# Substitutions in a minibinder against a Paenibacillus larvae lipoprotein

The target is a lipoprotein from Paenibacillus larvae.

Target sequence: MLKKATAGVMIAALLVTGAACSKANDSSATSSPQSTQAAAKDNQGKVNNKAYLDARLAEEKVNTLFHEKKVDNKPVLNPAYGDKQRAVDFLGKYYDTALANQIVDHYLTDQKQGEAIVVKTDKFFQPSIIENKKEDIKFDDKSNADEVTFTTKDNLTYVMKKKGDTFIVMNVEKK

Starting binder sequence: DIREEIRRILIRRIQILDEMIRRIRQIIYILYRLARRNHNNPEIEFLIEILEELEDIFDRMKVELRDLLEELQ

The two are predicted to dock like this:
């Protein structure tokens, strides 16, 4: 009871701060022709940037699962997320479910070191979006509030779809 | 220089968030092992879910601060 109430207060305080950062998105009910076009362009720029940052975070989570932990010098699935189903469920917060399964299937082996699942070392995302700068990203003009498409300097095209208050990676395709 | 002072503040806050995230992950690891020994106790699983939500919030804050820091450079 007290633990749930304490965690709820902390989460609510953080959500209020996040909501304050997104105030600009809530003004669509009031408009004039010129102000509406300028505001819509500014808002889409913020939406695009958020989708880009969410794609970077998604890859950071893949790295957390598969590229940070070793047991007896063998790379393993991060024990905090320690079995296949937990890893898939965790990545499903950041990736489409089919893509999350593909990522996990790429990394997992049949081998264990102690209780930990041994993983492959080859990165699923090569080239990595984390190594790109924001200025190298080209956003597709057809992007909107619910779906952002962008292409990296390395010709990887990301399709990002809104899920709640965040974007998840639906597809990454080299053209 | 005001710009440099702002950069120092952002770097310090990112470092604090990094430390909080590391501590949260250590707790999740302990709770995950405890859940396995206690046949998936639903209270332990709920705590893990709450901590994963908090980790996500802190990670997203950290990403936003890094983006702002890059704009100041």
């Amino acid at each position: 009871m007290l633990k749930k109430a304490t965690a709820g207060v902390m989460i609510a305080a953080l959500l209020v701060t996040g909501a304050a950062c997104s105030k600009a998105n809530d003004s669509s009910a009031t408009s004039s022709p010129q102000s509406t076009q300028a505001a819509a362009k500014d808002n889409q720029g913020k939406v695009n940037n958020k989708a880009y940052l969410d794609a970077r975070l998604a890859e950071e989570k893949v790295n957390t699962l598969f590229h940070e932990k070793k047991v007896d010098n063998k790379p393993v699935l991060n024990p905090a997320y320690g079995d296949k189903q937990r890893a898939v469920d965790f990545l499903g917060k950041y990736y489409d479910t089919a893509l999350a399964n593909q990522i996990v299937d790429h990394y997992l082996t049949d081998q264990k070191q102690g209780e930990a699942i041994v993983v492959k070392t080859d990165k699923f995302f090569q080239p990595s979006i984390i190594e790109n700068k924001k200025e190298d990203i080209k956003f597709d003009d057809k992007s909107n509030a619910d779906e952002v498409t962008f292409t990296t300097k390395d010709n990887l095209t990301y399709v990002m779809k809104k899920k709640g208050d965040t974007f998840i990676v639906m597809n990454v395709e080299k053209k | 220089d005001i710009r440099e002072e702002i950069r120092r503040i952002l770097i310090r806050r990112i470092q604090i968030l990094d430390e909080m995230i590391r501590r949260i992950r250590q707790i999740i690891y302990i709770l995950y092992r405890l859940a396995r020994r206690n046949h998936n106790n639903p209270e332990i699983e709920f705590l893990i879910e709450i901590l994963e939500e908090l980790e996500d919030i802190f990670d997203r804050m950290k990403v936003e601060l890094r983006d702002l820091l890059e704009e100041l450079q």

All structures and changes in binding described here come from computation, not from experiment.

## Trial 1: Y29L and M61R

The binder's Tyr29, in helix 1, rests against the target's loop residues Pro79 and Ala80, while Met61 in helix 2 has no lasting contact with the target. Replacing both is predicted to be neutral, so the starting design remains the baseline.

The pose shifts, but Leu29 covers the same two residues and Arg61 stays out of the interface. This small nonpolar patch probably accepts an aliphatic side chain as readily as a ring.

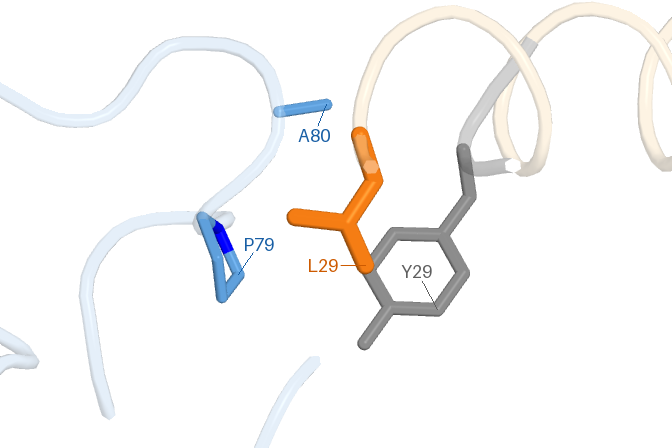
Y29L beside Pro79 and Ala80, with the old side chain in gray, the new one in orange and target residues in blue. The close-ups each come from a single predicted structure, whose polar contacts are dashed; some don't hold up in repeat predictions, and the text doesn't count them.

## Trial 2: D59R and R60Y

In helix 2, Asp59 forms a salt bridge with the target's Lys61, touches Leu57 and sits near the like-charged Glu60. The binder's Arg60 pairs with target Asp54, contacts Leu57 and Thr166, and lies close to Lys50. With both substitutions, the modelled interaction gets weaker.

The binder shifts, and Arg59 pairs with Glu60 but now faces the positive Lys61. Tyr60 hydrogen-bonds to Lys50 and Asp54 and lies against Leu53 and Leu57. These contacts may not make up for the original salt bridges, though either substitution could be responsible.

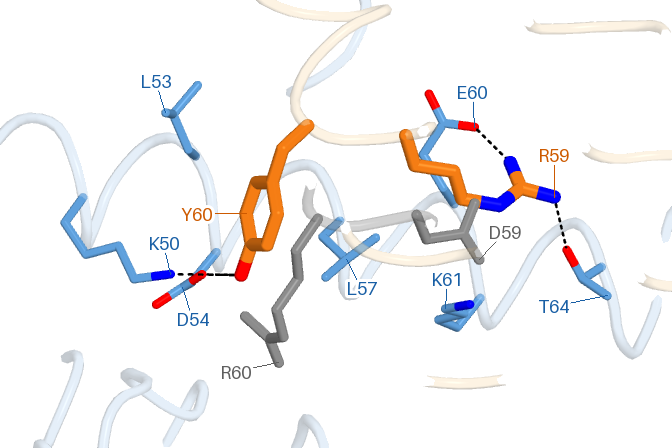
D59R and R60Y with target residues including Lys50, Asp54, Leu57, Glu60 and Lys61.

## Trial 3: Y32D

Tyr32, in the binder's helix 1, lies against the target's Gly82 and Arg86 and hydrogen-bonds to Asp83. The aspartate variant is predicted to bind worse.

In a shifted pose, Asp32 makes a salt bridge with Arg86 but loses the packing and the hydrogen bond. A short, charged side chain seems a poor replacement for the ring's broad surface.

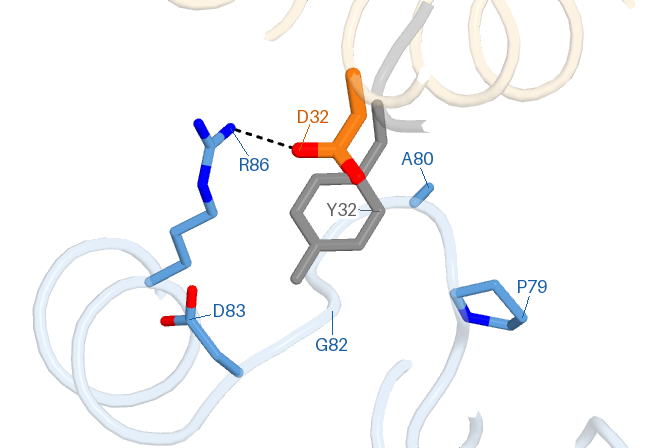
Y32D near the target's Gly82, Asp83 and Arg86.

## Trial 4: R66K and D67A

Toward the end of helix 2, Arg66 pairs with the target's Glu60. Its neighbor Asp67 hydrogen-bonds to target Asn49, touches Leu53 and forms a salt bridge with Lys134. Predicted affinity increases, and the double substitution becomes the baseline.

Lys66 only grazes Glu60, Ala67 only grazes Leu53, and the binder's Glu71 loses its own bridge to Lys134. The binder's Asp59 is no longer close to target Glu60, but the contacts otherwise do little to explain the gain. Alanine may help by favoring the helix and removing a charge beside a leucine, although its effect is not isolated.

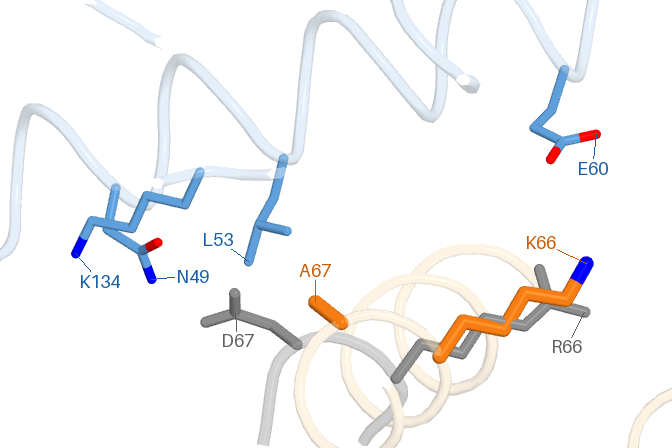
R66K and D67A with the target's Asn49, Leu53, Glu60 and Lys134.

## Trial 5: E70L

Glu70, near the binder's C-terminus, makes a salt bridge with the target's Arg56 in the baseline. Leucine here is predicted to be beneficial and is carried forward.

Leu70 settles against target Lys133, as does the binder's Glu71, while Ala67 now meets Arg56. Farther away, the binder's Arg36 gains a bridge to Asp83. Lysine and arginine have long hydrocarbon stems, and covering them may be worth more than an exposed ion pair.

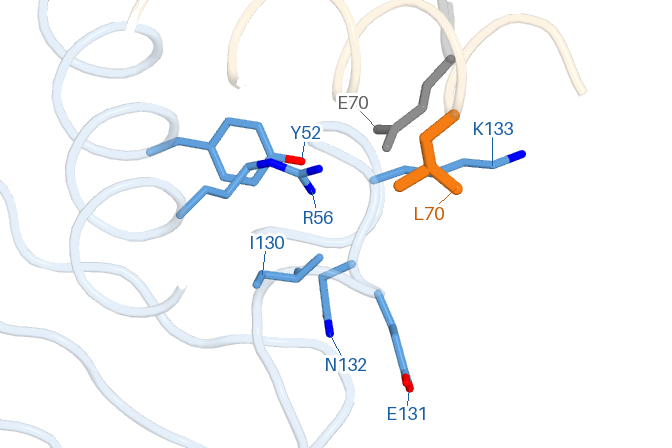
E70L among the target's Tyr52, Arg56 and Ile130 through Lys133.

## Trial 6: Y32F and E64P

This trial removes the hydroxyl from Tyr32, which bonds to the target's Asp83, and puts proline in place of Glu64, a helix 2 residue touching target Leu53. The design is predicted to bind worse than the baseline.

Phe32 still lies against Gly82 and Arg86, and Pro64 still reaches Leu53. The hydrogen bond to Asp83 is gone, and the binder's Arg36 switches from Asp83 to target Glu115. Proline also lacks the backbone NH that a helix needs, so the cost could come from either site.

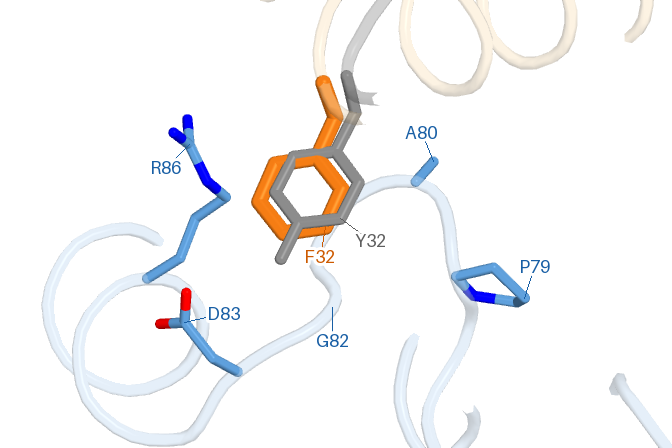
Y32F next to the target's Gly82, Asp83 and Arg86.

## Trial 7: L47G

Leu47 belongs to the binder's helix 2 and makes no persistent contact with the target. With glycine in its place, predicted affinity is essentially unchanged, and the baseline stays.

Gly47 is also outside the interface, which probably explains the tolerance. Contacts from binder Arg36 to target Asp83 and from binder Glu71 to target Lys133 disappear, suggesting that neither is essential.

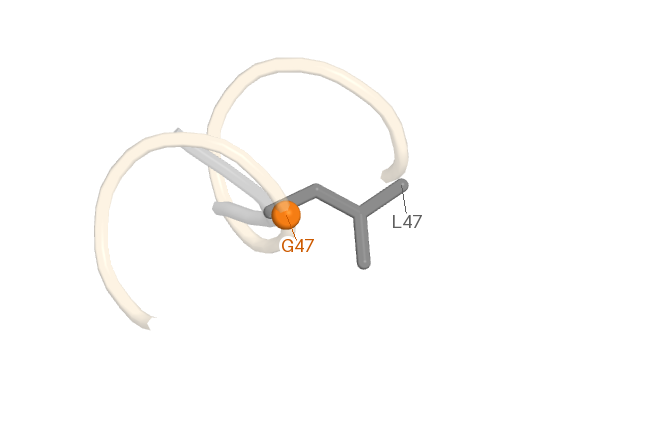
L47G, with no target residue near enough to be drawn.

## Trial 8: I48V and L70I

Both positions are in helix 2, where Ile48 brushes the target's Arg86 and Leu70 rests on Lys133. The modelled interaction gets weaker with this pair.

Val48 keeps the faint contact with Arg86, while Ile70 meets Glu131 instead of Lys133. The binder's Val63 loses target Leu53, and the Arg36 bridge is absent. Isoleucine branches closer to the backbone than leucine and may seat the helix end differently, but a cost from Val48 cannot be excluded.

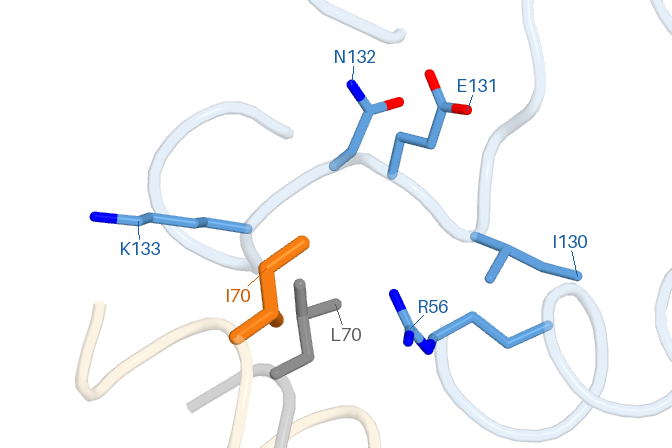
L70I with the target's Arg56 and Ile130 through Lys133.

## Trial 9: I28V and L70F

Ile28 in helix 1 contacts the target's Ala80 and is shortened to valine, while Leu70, against target Lys133, is enlarged to phenylalanine. Predicted affinity decreases.

Phe70 spreads over Glu131, Asn132 and Lys133, yet the binder's Val63 again loses Leu53. Val28 makes only glancing contact with Ala80 and Arg86. The ring may displace helix 2, or valine may be too short to cover Ala80.

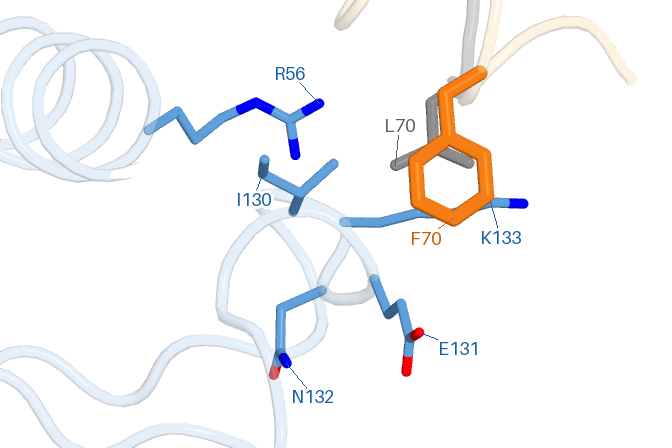
L70F alongside the target's Arg56, Glu131, Asn132 and Lys133.

## Trial 10: I28K and Y32K

Lysines replace two helix 1 residues: Ile28, which touches the target's Ala80, and Tyr32, which contacts Gly82, Asp83 and Arg86. The combination is predicted to be deleterious.

The binder moves, with Lys28 hydrogen-bonding to Tyr81 and Lys32 to the backbone of Ala80. The binder's Glu55 loses both Lys61 and Tyr81, and Arg36 leaves Asp83 to sit near the like-charged Arg86. Flexible, positive side chains probably cover this region less well than the originals.

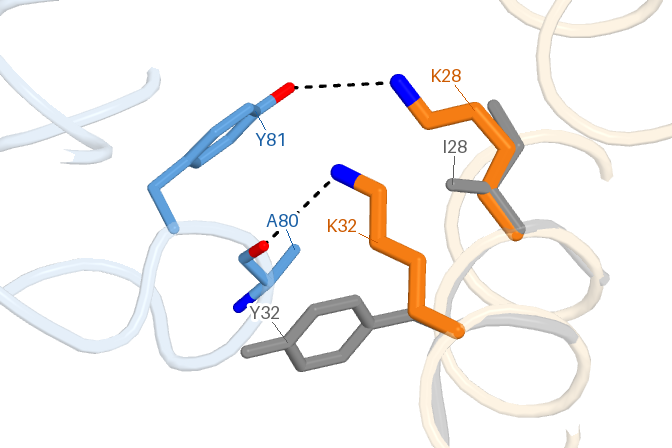
I28K and Y32K near the target's Ala80 and Tyr81, with the old binder superposed on the new pose.

## Trial 11: Y29L and D59Q

Tyr29, on the target's Pro79 and Ala80, again becomes leucine. Asp59, which touches target Leu57 and forms a salt bridge with Lys61, becomes glutamine. The variant is predicted to bind about as well as the baseline and is not kept.

Leu29 preserves both loop contacts. Gln59 lies against Leu57 and Lys61 without the salt bridge, and the Arg36 bridge also lapses. A negative charge at position 59 therefore looks dispensable if the packing survives.

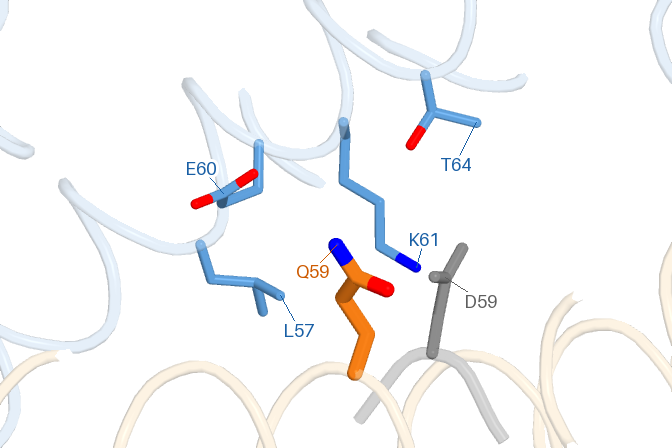
D59Q with the target's Leu57, Glu60, Lys61 and Thr64.

## Trial 12: D56G and D59N

In the middle of helix 2, Asp56 touches and hydrogen-bonds to the target's Tyr94, while Asp59 engages Leu57 and Lys61. Replacing both makes the modelled interaction much weaker.

Gly56 has no stable target contact, and Asn59 retains only packing against Lys61. The pose changes, and the binder's Tyr32 and Arg36 both release Asp83. Since glutamine was tolerated at 59, charge loss there is an unlikely explanation by itself. Losing the Tyr94 and Leu57 contacts, along with glycine's tendency to loosen a helix, is more plausible.

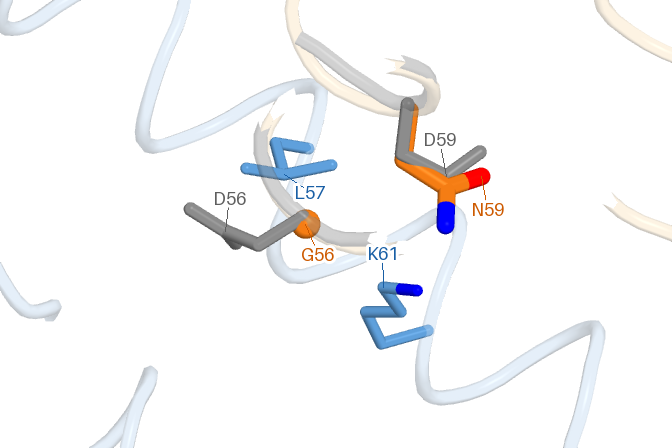
D56G and D59N near the target's Leu57 and Lys61, with the old binder overlaid on the new pose.

## Trial 13: E55M and E64Y

Glu55 in helix 2 links two parts of the target, with a salt bridge to Lys61 and a hydrogen bond to Tyr81. Glu64, farther along, touches target Leu53. This pair of substitutions is predicted to bind worse.

Met55 just skims Tyr81, and Tyr64 makes little contact with Leu53. The binder's Asp56 picks up a bridge to Lys61, while Arg25 loses its hydrogen bond to Thr64. Neither new side chain gains much packing, which probably leaves the lost polar contacts uncompensated.

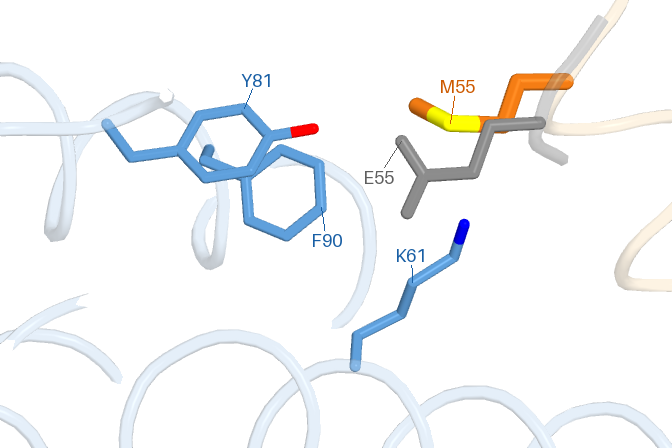
E55M with the target's Lys61, Tyr81 and Phe90.

## Trial 14: A67G

Ala67 in helix 2 sits against the target's Arg56. When its methyl group is removed, predicted affinity decreases sharply.

Gly67 hardly reaches Arg56, and the losses spread: the binder's Val63 leaves Leu53, Arg60 leaves Thr166 and Arg36 leaves Asp83. Alanine likely provides both a close fit and helix stability. Glycine was tolerated at position 47, but here it falls within the binding surface.

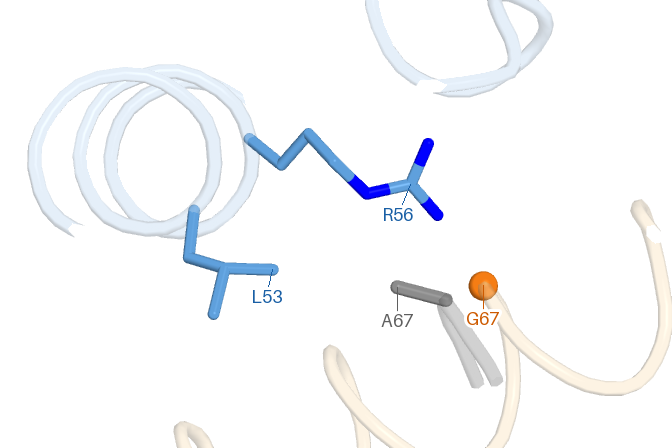
A67G beside the target's Leu53 and Arg56.

## Trial 15: M20L and R25L

In helix 1, Met20 has no regular contact with the target. Arg25 touches and hydrogen-bonds to target Thr64 and pairs with Glu68, but also lies near the positive Lys61. With leucine at both positions, the design is predicted to bind better and becomes the baseline.

Leu20 remains outside the interface, while Leu25 takes over the contact with Ala80 from the binder's Tyr29. In the shifted pose, Glu52 replaces Glu55 as the binder's hydrogen-bond partner for Tyr81, Val63 gains target Glu60, and the Arg36 bridge is lost. Relieving repulsion while covering Ala80 is a likely reason, though Leu20 could contribute indirectly.

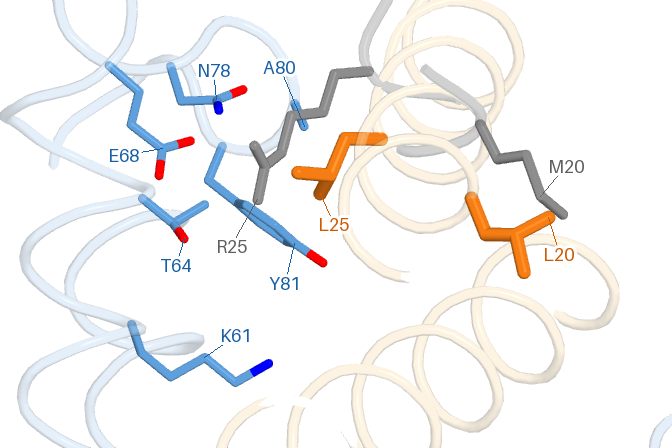
M20L and R25L, with target residues including Lys61, Thr64, Glu68 and Ala80.

## The best design and what the target favors

The best design carries M20L, R25L, R66K, D67A and E70L. It is predicted to bind far better than the starting design, and its interface is modelled with confidence.

Final binder sequence: DIREEIRRILIRRIQILDELIRRILQIIYILYRLARRNHNNPEIEFLIEILEELEDIFDRMKVELKALLLELQ

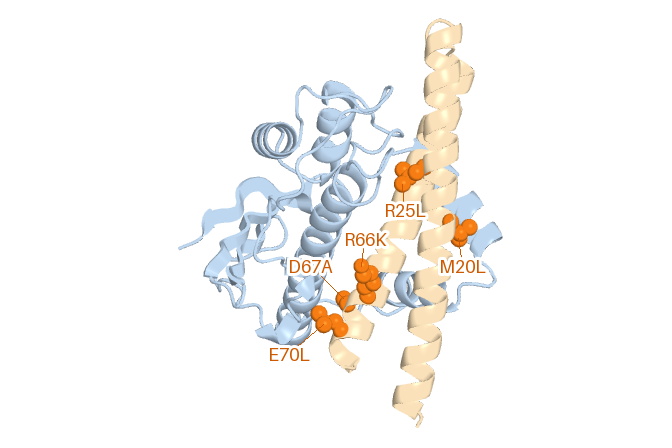
The final complex, with the target in pale blue, the binder in pale orange and the substituted side chains as orange spheres.

On helix 1, the predictions favor nonpolar cover for the target's Pro79 and Ala80: leucine at 25 and either tyrosine or leucine at 29. They also favor keeping Ile28, and Tyr32 against target Arg86.

The middle of helix 2 carries the polar contacts. Binder Glu52 meets target Tyr81 and Lys93, Glu55 pairs with Lys61, Asp56 bonds to Tyr94, and Arg60 pairs with Asp54. Position 59 appears to need a side chain that packs against both Leu57 and Lys61, as aspartate and glutamine do.

Toward the C-terminus, modest nonpolar side chains are favored. Binder Val63 lies on target Leu53 and Leu57, Ala67 on Arg56, and Leu70 on Glu131 through Lys133, while Lys66 pairs with Glu60 in the final model.

The predictions argue most directly against glycine at 67 and aspartate at 32. Paired substitutions also suggest avoiding glycine at 56, proline at 64, isoleucine or phenylalanine at 70, and positive charge near target Lys61. Although this target surface is highly charged, the models do not reward every salt bridge, and each gain in predicted affinity includes exchanging a charged side chain for a nonpolar one.